The target was ribonuclease P protein component 4 from Sulfolobaceae.

Target sequence: MRRKNQIKKRIIELIELAYNTAKSGNLELAREYVKLAEMYSRKGKVEIPLKYKRMFCRKCYTPLIIGVTERRRMRSKILIRTCLICNWQRRYVLSGNKRSDKENES

Starting antibody Fv (heavy chain H: and light chain L:, each numbered sequentially): VH: QVQLVQSGAEVKKPGASVKVSCKASGYTFTDYAIHWVRQAPGQGLEWMGYIIPLFNYTKYNEKFKGKATMTSDTSASTAYMELSSLRSDDTAVYYCARFDHYGEVPQHYWGQGTTVTVSS VL: DIVMTQSPSTLSASVGDRVTITCKASQSIYDGLAWYQQKPGKAPKLLISDADKLQSGVPSRFSGSGSGTEFTLTISSLQPDDFATYFCQQDDDTETTFGQGTKLEIK

Predicted starting complex, target first:
């Protein structure tokens, strides 16, 4: 458990570093940090927390920056997020007094 | 206020090249993609591709790969599109545009257009 | 590519008429559709985004409707300033595409 907590912290640090690296204009290095975080998750058998899973494109590993690398639209209580690099879309159904975590790929 | 101001009209001979500029103002240039759209005389609008200046990342309509090259100069807040090996059917008005990707009522901004005429 | 097909290609009408222009998408684009007005020598002017969201400064006689694959632009009472060419645009895909246009002419 203690080793998995250290791996989880490293994953989070890499994803945060990836986001800041992309904001600085270095997309390829940012993608490498995301890929490294995914590798730590896979080899350490540590799930990436949902908050951080939603910070990058799961298809092309681009950090998602609103208006720059991702488009967000709200349509009939559905949040649609599109990666502007690879065109992969994710749809979230928003319902009730809290948002649904269901994802719909297109 | 957001403005996209394009370079002036060009007259070229077949086989030449042309580089159209699009100077952005009124916003942070690296925060948005710049799209290029052409309109041949009497015809509709045809999307050519976009550039994301923050990364110098380009995506082309397959039809224009090898014809168009999109670049940007972030220090000048200016996007460029170069057309190579011009032919008479490249005669068109070329627009740059910014299509907003979020907000309750997304905004679209267009340059004034650049007429490129290719004639023998 | 998502193909956008407009109808009619040309529409003749008189001031005061109600006119309807239709745009069909080759696949569902949900409500990812914009309507433009273009006058000769001018860049396109955005009228409506997200199928039915009227832009600031656009007269309320313009309205949009539809979702999925079929969309309409309606002008409820045509004015002299409305004679122009109208285009739809799908912006559901990052490779945006346009309809071929509808020229609205005075009868």
């Amino acid at each position: 458990m203690r080793r998995k907590n250290q791996i989880k912290k490293r994953i989070i640090e890499l994803i945060e570093l990836a986001y800041n690296t992309a904001k600085s204009g270095n997309l390829e290095l940012a993608r490498e940090y995301v890929k490294l975080a995914e590798m730590y998750s896979r080899k350490g058998k540590v799930e990436i927390p949902l908050k951080y899973k939603r910070m990058f494109c799961r298809k092309c590993y681009t950090p998602l920056i609103i208006g720059v690398t991702e488009r967000r639209r709200m349509r009939s209580k559905i949040l649609i997020r599109t990666c502007l690099i690879c065109n992969w879309q994710r749809r979230y159904v928003l319902s009730g007094n809290k948002r649904s975590d269901k994802e719909n790929e297109s | 206020q957001v403005q996209l101001v394009q370079s002036g009209a060009e007259v070229k001979k077949p086989g030449a090249s042309v580089k159209v500029s699009c100077k952005a103002s009124g916003y942070t240039f690296t925060d948005y993609a710049i799209h290029w759209v052409r309109q041949a005389p009497g015809q509709g609008l045809e999307w050519m591709g976009y550039i994301i200046p923050l990364f110098n990342y380009t995506k082309y309509n397959e039809k224009f790969k090898g014809k168009a090259t999109m670049t940007s100069d972030t220090s000048a807040s200016t996007a460029y599109m170069e057309l190579s090996s011009l032919r008479s059917d490249d005669t068109a008005v070329y627009y740059c545009a910014r299509f907003d990707h979020y907000g309750e009522v997304p905004q679209h901004y267009w340059g004034q257009g650049t007429t490129v005429t290719v004639s023998s | 590519d998502i193909v956008m097909t407009q109808s009619p290609s040309t529409l003749s009408a008189s001031v005061g008429d109600r006119v309807t222009i239709t745009c069909k998408a080759s696949q569902s684009i949900y409500d990812g559709l914009a309507w433009y007005q273009q006058k000769p020598g001018k860049a396109p002017k955005l009228l409506i985004s997200d199928a039915d969201k009227l832009q600031s400064g656009v007269p309320s006689r313009f309205s949009g409707s539809g979702s999925g694959t079929e969309f309409t632009l309606t002008i409820s009472s045509l004015q002299p300033d409305d004679f122009a060419t109208y285009f739809c645009q799908q912006d559901d895909d990052t490779e945006t595409t346009f309809g071929q246009g509808t020229k609205l002419e005075i009868k």

All structures and binding effects were computed rather than measured, and may be in error.

## Mutant 1

H:Y57L, in CDR-H2, weakened predicted binding relative to the starting design. The mutation replaced an aromatic ring and its hydroxyl with a smaller aliphatic side chain. Neither sequence could be placed reliably on the target, so contacts offered no explanation. The starting sequence remained the working design.

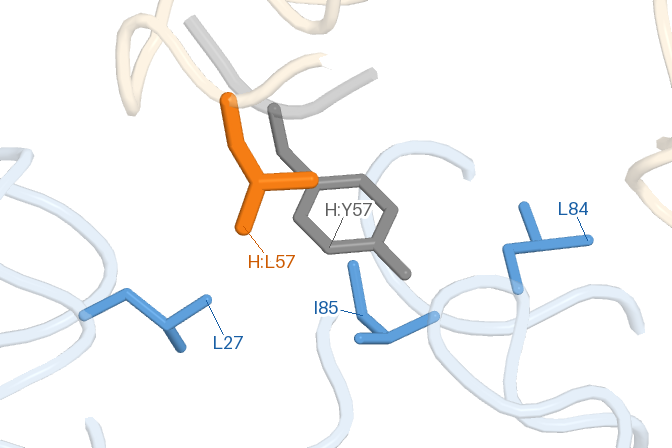
H:Y57L is shown with target L27, L84 and I85, with the old side chain in gray, the new one in orange and target residues in blue. Only one of the repeated predictions is pictured each time, with dashes for its possible hydrogen bonds; the text follows the consensus of the predictions, so the two can differ.

## Mutant 2

The predicted outcome of H:F55S, also in CDR-H2, was a loss of target engagement. The binding mode was again uncertain, although the result suggested that a large hydrophobic ring suited this position better than a small polar group. H:F55 was retained.

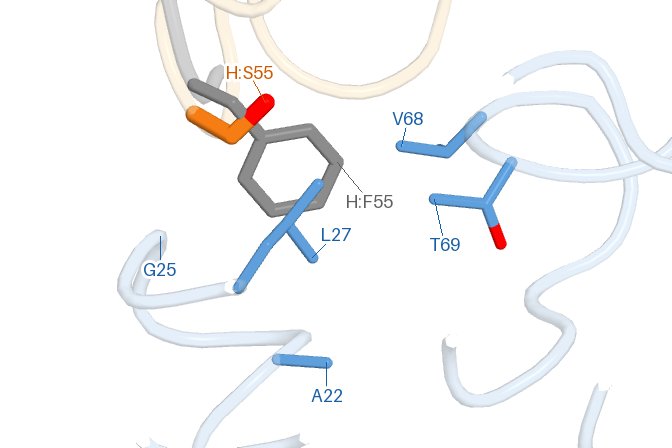
H:F55S is shown with target A22, G25, L27, V68 and T69.

## Mutant 3

The mutant combining H:Y32T in CDR-H1 with H:Y102G in CDR-H3 had higher predicted affinity than the working design. The complex could now be modelled with confidence, with H:T32 grazing target G67 and H:G102 grazing target R72. Since neither new residue made much contact, removal of an obstructing tyrosine may have allowed the loops to settle against the target. This comparison could not apportion the benefit, and both mutations were carried forward.

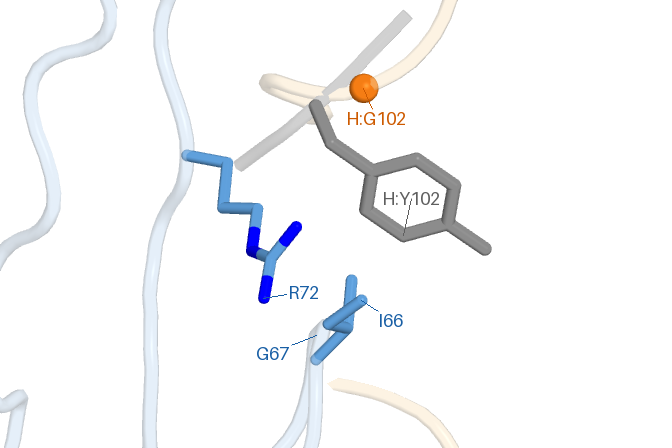
H:Y102G is shown with target I66, G67 and R72.

## Mutant 4

L:K53V, in CDR-L2, was evaluated for its effect on binding, and the prediction was neutral. The lysine had hydrogen-bonded to the backbone of target M74, whereas valine made no persistent contact. A salt bridge appeared between L:D31 and target R73, so the lost bond may have been either dispensable or compensated. The mutation was not adopted.

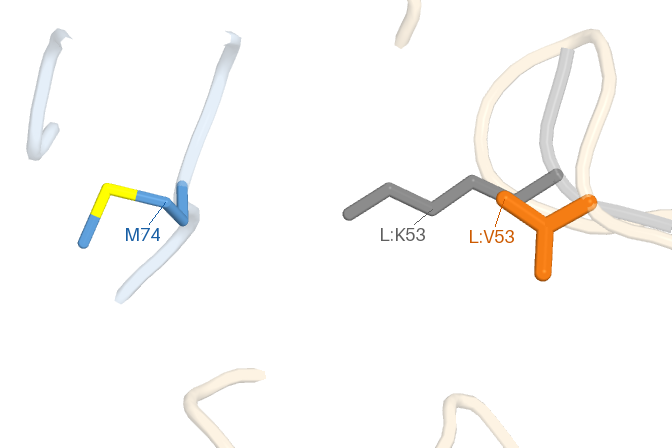
L:K53V is shown with target M74.

## Mutant 5

Together, H:T30S in CDR-H1 and H:L54W in CDR-H2 greatly weakened predicted binding. In the working design, H:T30 had only brushed target V68, while H:L54 lay against target K23, G25 and V68. The mutant had no reliable binding mode. Tryptophan may have been too bulky for the leucine site, but its effect was not separated from that of the serine. Both mutations were discarded.

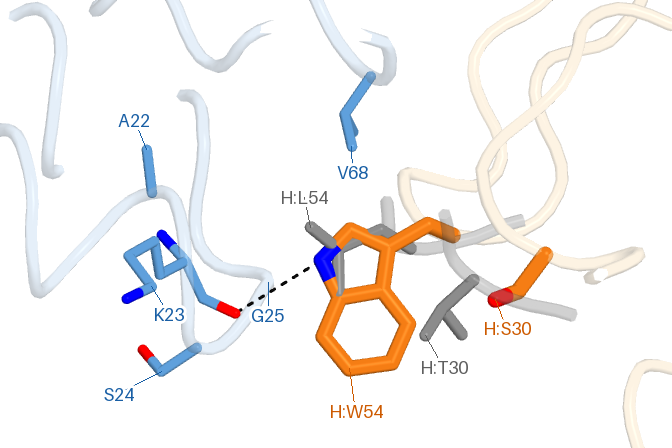
H:L54W and H:T30S are shown with target A22, K23, S24, G25 and V68.

## Mutant 6

For H:Y57R, the computed outcome was a loss of engagement. The tyrosine had rested against target I85 and hydrogen-bonded to its backbone. Arginine instead contacted target L27 and formed a salt bridge with target E28, close to the like charge of target R31. The bond from L:K53 to target M74 also disappeared. The new ion pair apparently did not offset the repulsion and lost contacts, and H:Y57 was kept.

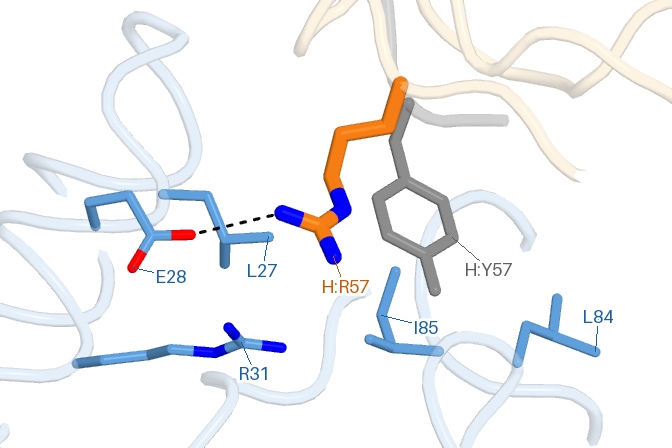
H:Y57R is shown with target L27, E28, R31, L84 and I85.

## Mutant 7

The CDR-L1 mutant L:G32W was similar to the working design in predicted affinity. Glycine had scarcely reached target R73, whereas tryptophan packed against target R73, R75 and I80, and L:D91 also gained packing with R73. However, L:Y30 and L:D50 lost their packing with target R75 and R73, respectively, and L:K53 gave up its bond to target M74 and approached the positively charged R75. Gains and losses seemed to cancel, and the glycine stayed.

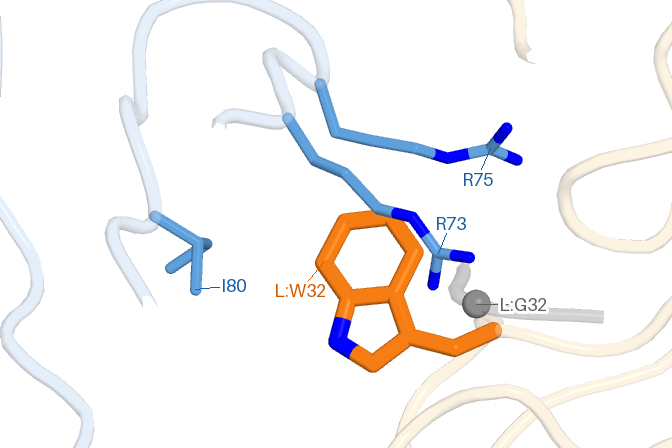
L:G32W is shown with target R73, R75 and I80.

## Mutant 8

The predicted effect of L:D92Y, in CDR-L3, was favorable for binding. Aspartate had made a salt bridge with target R73 and backbone hydrogen bonds to target R71 and Q89. Tyrosine lost the salt bridge, kept the bond to R71, and both packed against and hydrogen-bonded to Q89.

In CDR-H3, the H:D100 backbone gained a bond to target R73, while H:H101 gained packing with target G67 and a main-chain bond with target R72. These additions plausibly outweighed the loss of the salt bridge, of L:D50 packing and an L:D91 backbone bond with target R73, and of the L:K53 bond to target M74. L:D92Y joined the working design.

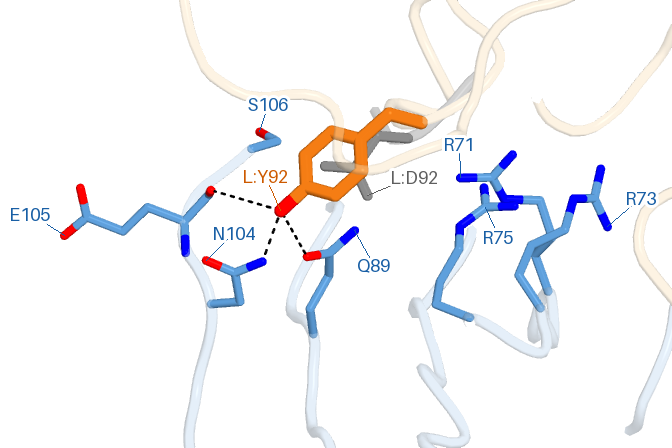
L:D92Y is shown with target residues including R71, R73, R75 and Q89.

## Mutant 9

L:D93S, in CDR-L3, weakened modelled binding relative to the working design. Aspartate had made glancing contact with target R71 and N87, and serine retained only that with R71. These marginal contacts explained little, although a negative charge may have been useful near this arginine-rich surface. The aspartate was retained.

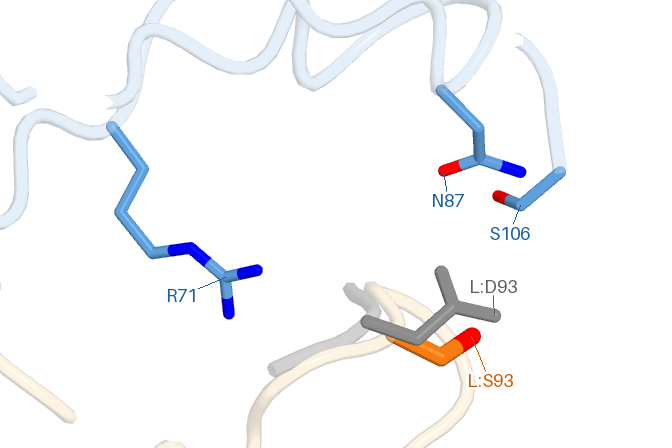
L:D93S is shown with target R71, N87 and S106.

## Mutant 10

The reversion H:G102Y produced a large loss in predicted engagement. Glycine had lightly touched target I66, R72 and R73. Tyrosine packed against target G67, while H:H101 lost its own packing there and its main-chain bond with target R72. The H:D100 backbone bond to target R73 was also lost. Glycine therefore appeared to matter by leaving room for its neighbors, and it was kept.

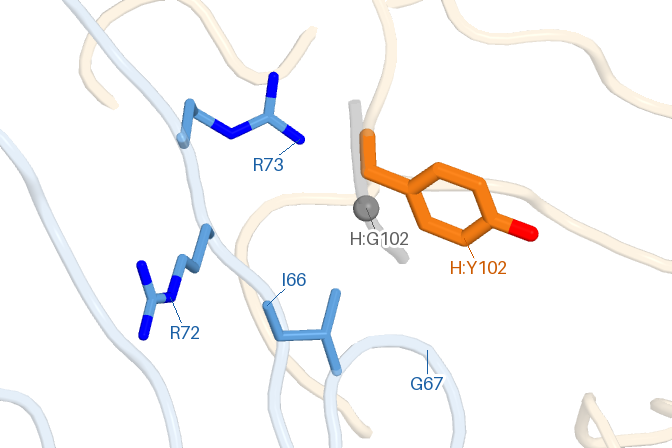
H:G102Y is shown with target I66, G67, R72 and R73.

## Mutant 11

The mutant carrying H:D31L in CDR-H1 and L:T94R in CDR-L3 had far lower predicted affinity than the working design. H:D31 had skimmed target G67 and V68, while L:T94 had packed against target L84 and hydrogen-bonded to target N87. No dependable complex was obtained for the mutant. Both mutations shifted the binder toward positive charge, which may have been unsuitable for a basic target, but neither could be blamed individually. Neither was adopted.

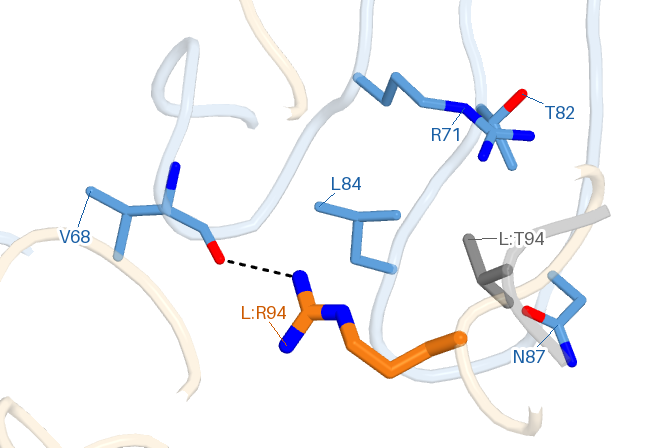
L:T94R is shown with target V68, R71, T82, L84 and N87.

## Mutant 12

When H:F55L was evaluated for binding, the prediction was unfavorable. Phenylalanine had covered target A22, G25, L27, V68 and T69, but leucine no longer reached A22 or T69. Although the L:T94 backbone gained a bond to target N87, the patch seemed to need the breadth of the ring as well as its hydrophobicity. This agreed with the earlier serine result, and H:F55 remained.

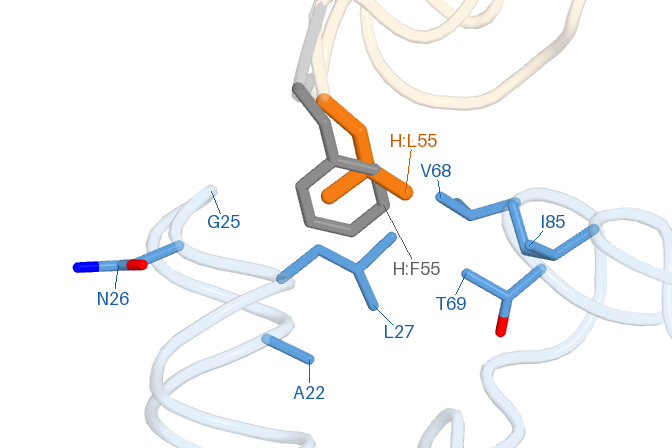
H:F55L is shown with target residues including A22, G25, L27, V68 and T69.

## Mutant 13

H:D31R sharply weakened predicted binding. Arginine packed against target V68, which aspartate had only skimmed, but H:L54 lost its packing with target K23 and V68, and H:D100 lost its backbone bond to target R73. New contacts from L:Y30 to target I80 and from the L:T94 backbone to target N87 apparently did not compensate. Crowding of H:L54 and the charge reversal may both have contributed. The working design was unchanged.

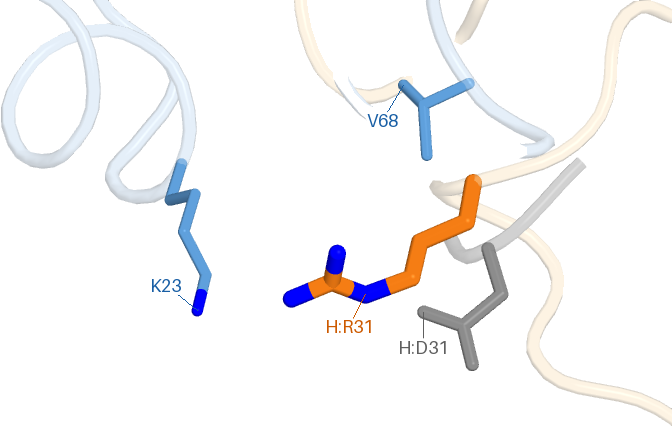
H:D31R is shown with target K23 and V68.

## Mutant 14

The computed outcome of pairing the reversion H:T32Y with L:D93S was a loss of engagement. Before and after mutation, the heavy-chain position only grazed target G67, and the light-chain position only grazed target R71 and N87. The L:T94 backbone gained a bond to N87, so contacts did not account for the decline. Because L:D93S alone had also been unfavorable, no separate cost could be assigned to H:T32Y. Both were set aside.

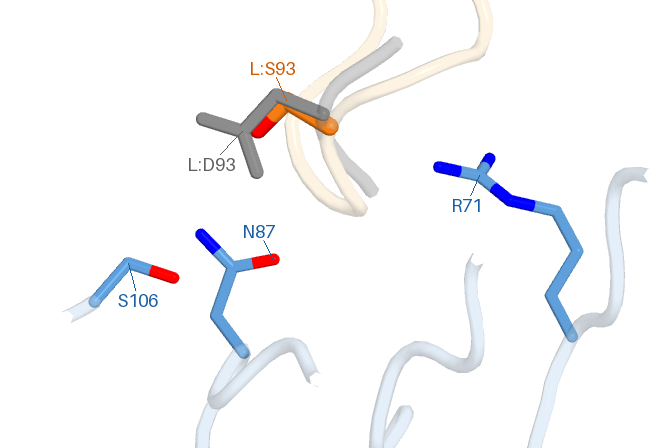
L:D93S is shown with target R71, N87 and S106.

## Mutant 15

Mutant L:T94V had higher predicted affinity than the working design. Threonine had contacted target L84 and hydrogen-bonded to target N87. Valine, with a methyl in place of the hydroxyl, gave up that bond and packed against target R71, T82 and L84. L:Y30 and L:Y92 also gained packing with target I78 and I80, respectively. Broader nonpolar contact along the target strands probably outweighed the lost bond, and the mutation was kept.

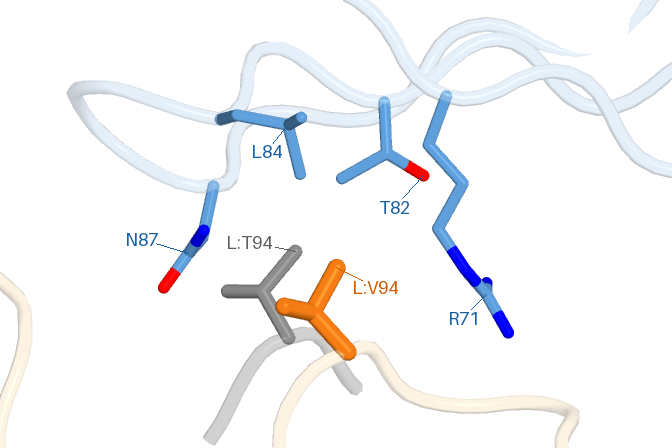
L:T94V is shown with target R71, T82, L84 and N87.

## Final design and target preferences

The best design carried H:Y32T, H:Y102G, L:D92Y and L:T94V, and its predicted binding was far better than that of the starting design.

Final sequence: VH: QVQLVQSGAEVKKPGASVKVSCKASGYTFTDTAIHWVRQAPGQGLEWMGYIIPLFNYTKYNEKFKGKATMTSDTSASTAYMELSSLRSDDTAVYYCARFDHGGEVPQHYWGQGTTVTVSS VL: DIVMTQSPSTLSASVGDRVTITCKASQSIYDGLAWYQQKPGKAPKLLISDADKLQSGVPSRFSGSGSGTEFTLTISSLQPDDFATYFCQQDYDVETTFGQGTKLEIK

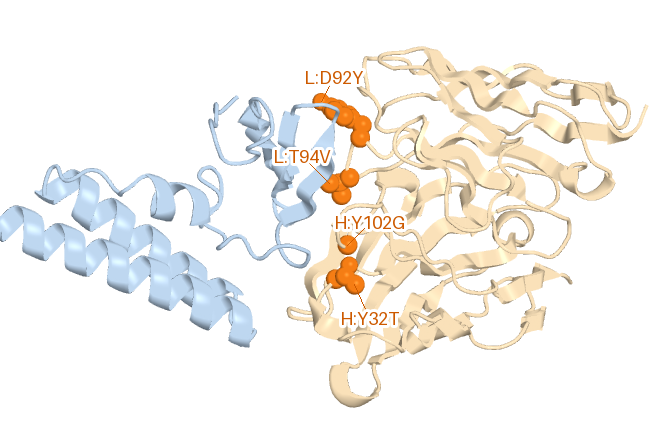
The final complex is shown with the target in pale blue, the binder in pale orange and the side chains that differ from the start as orange spheres.

The predictions favored a hydrophobic and aromatic CDR-H2. H:F55 spanned the patch around target L27 and V68, flanked by the aliphatic H:I52 and H:L54. H:Y50 and H:Y57 combined packing with hydrogen bonds to the backbones of target L84 and I85, respectively, and H:K59 bonded to target N87. In CDR-H3, glycine at H:102 appeared to leave room for H:H101, which lay against target R73 in the final model.

In CDR-L3, the predictions favored tyrosine at L:92, which in that model packed against target I80 and bonded to target R71 and R91, and a compact nonpolar side chain at L:94. Acidic residues complemented the target arginines, with L:D91 pairing with R71 and R73, and L:D31 and L:D50 with R75, against which L:Y30 also packed.

The predictions argued against smaller side chains at H:55, leucine or arginine at H:57, tyrosine at H:102, arginine at H:31 and serine in place of L:D93. H:L54W and L:T94R were suspect, but were tested only alongside other mutations. Overall, added contact at a single position was not enough, and had to be weighed against what the neighboring residues lost.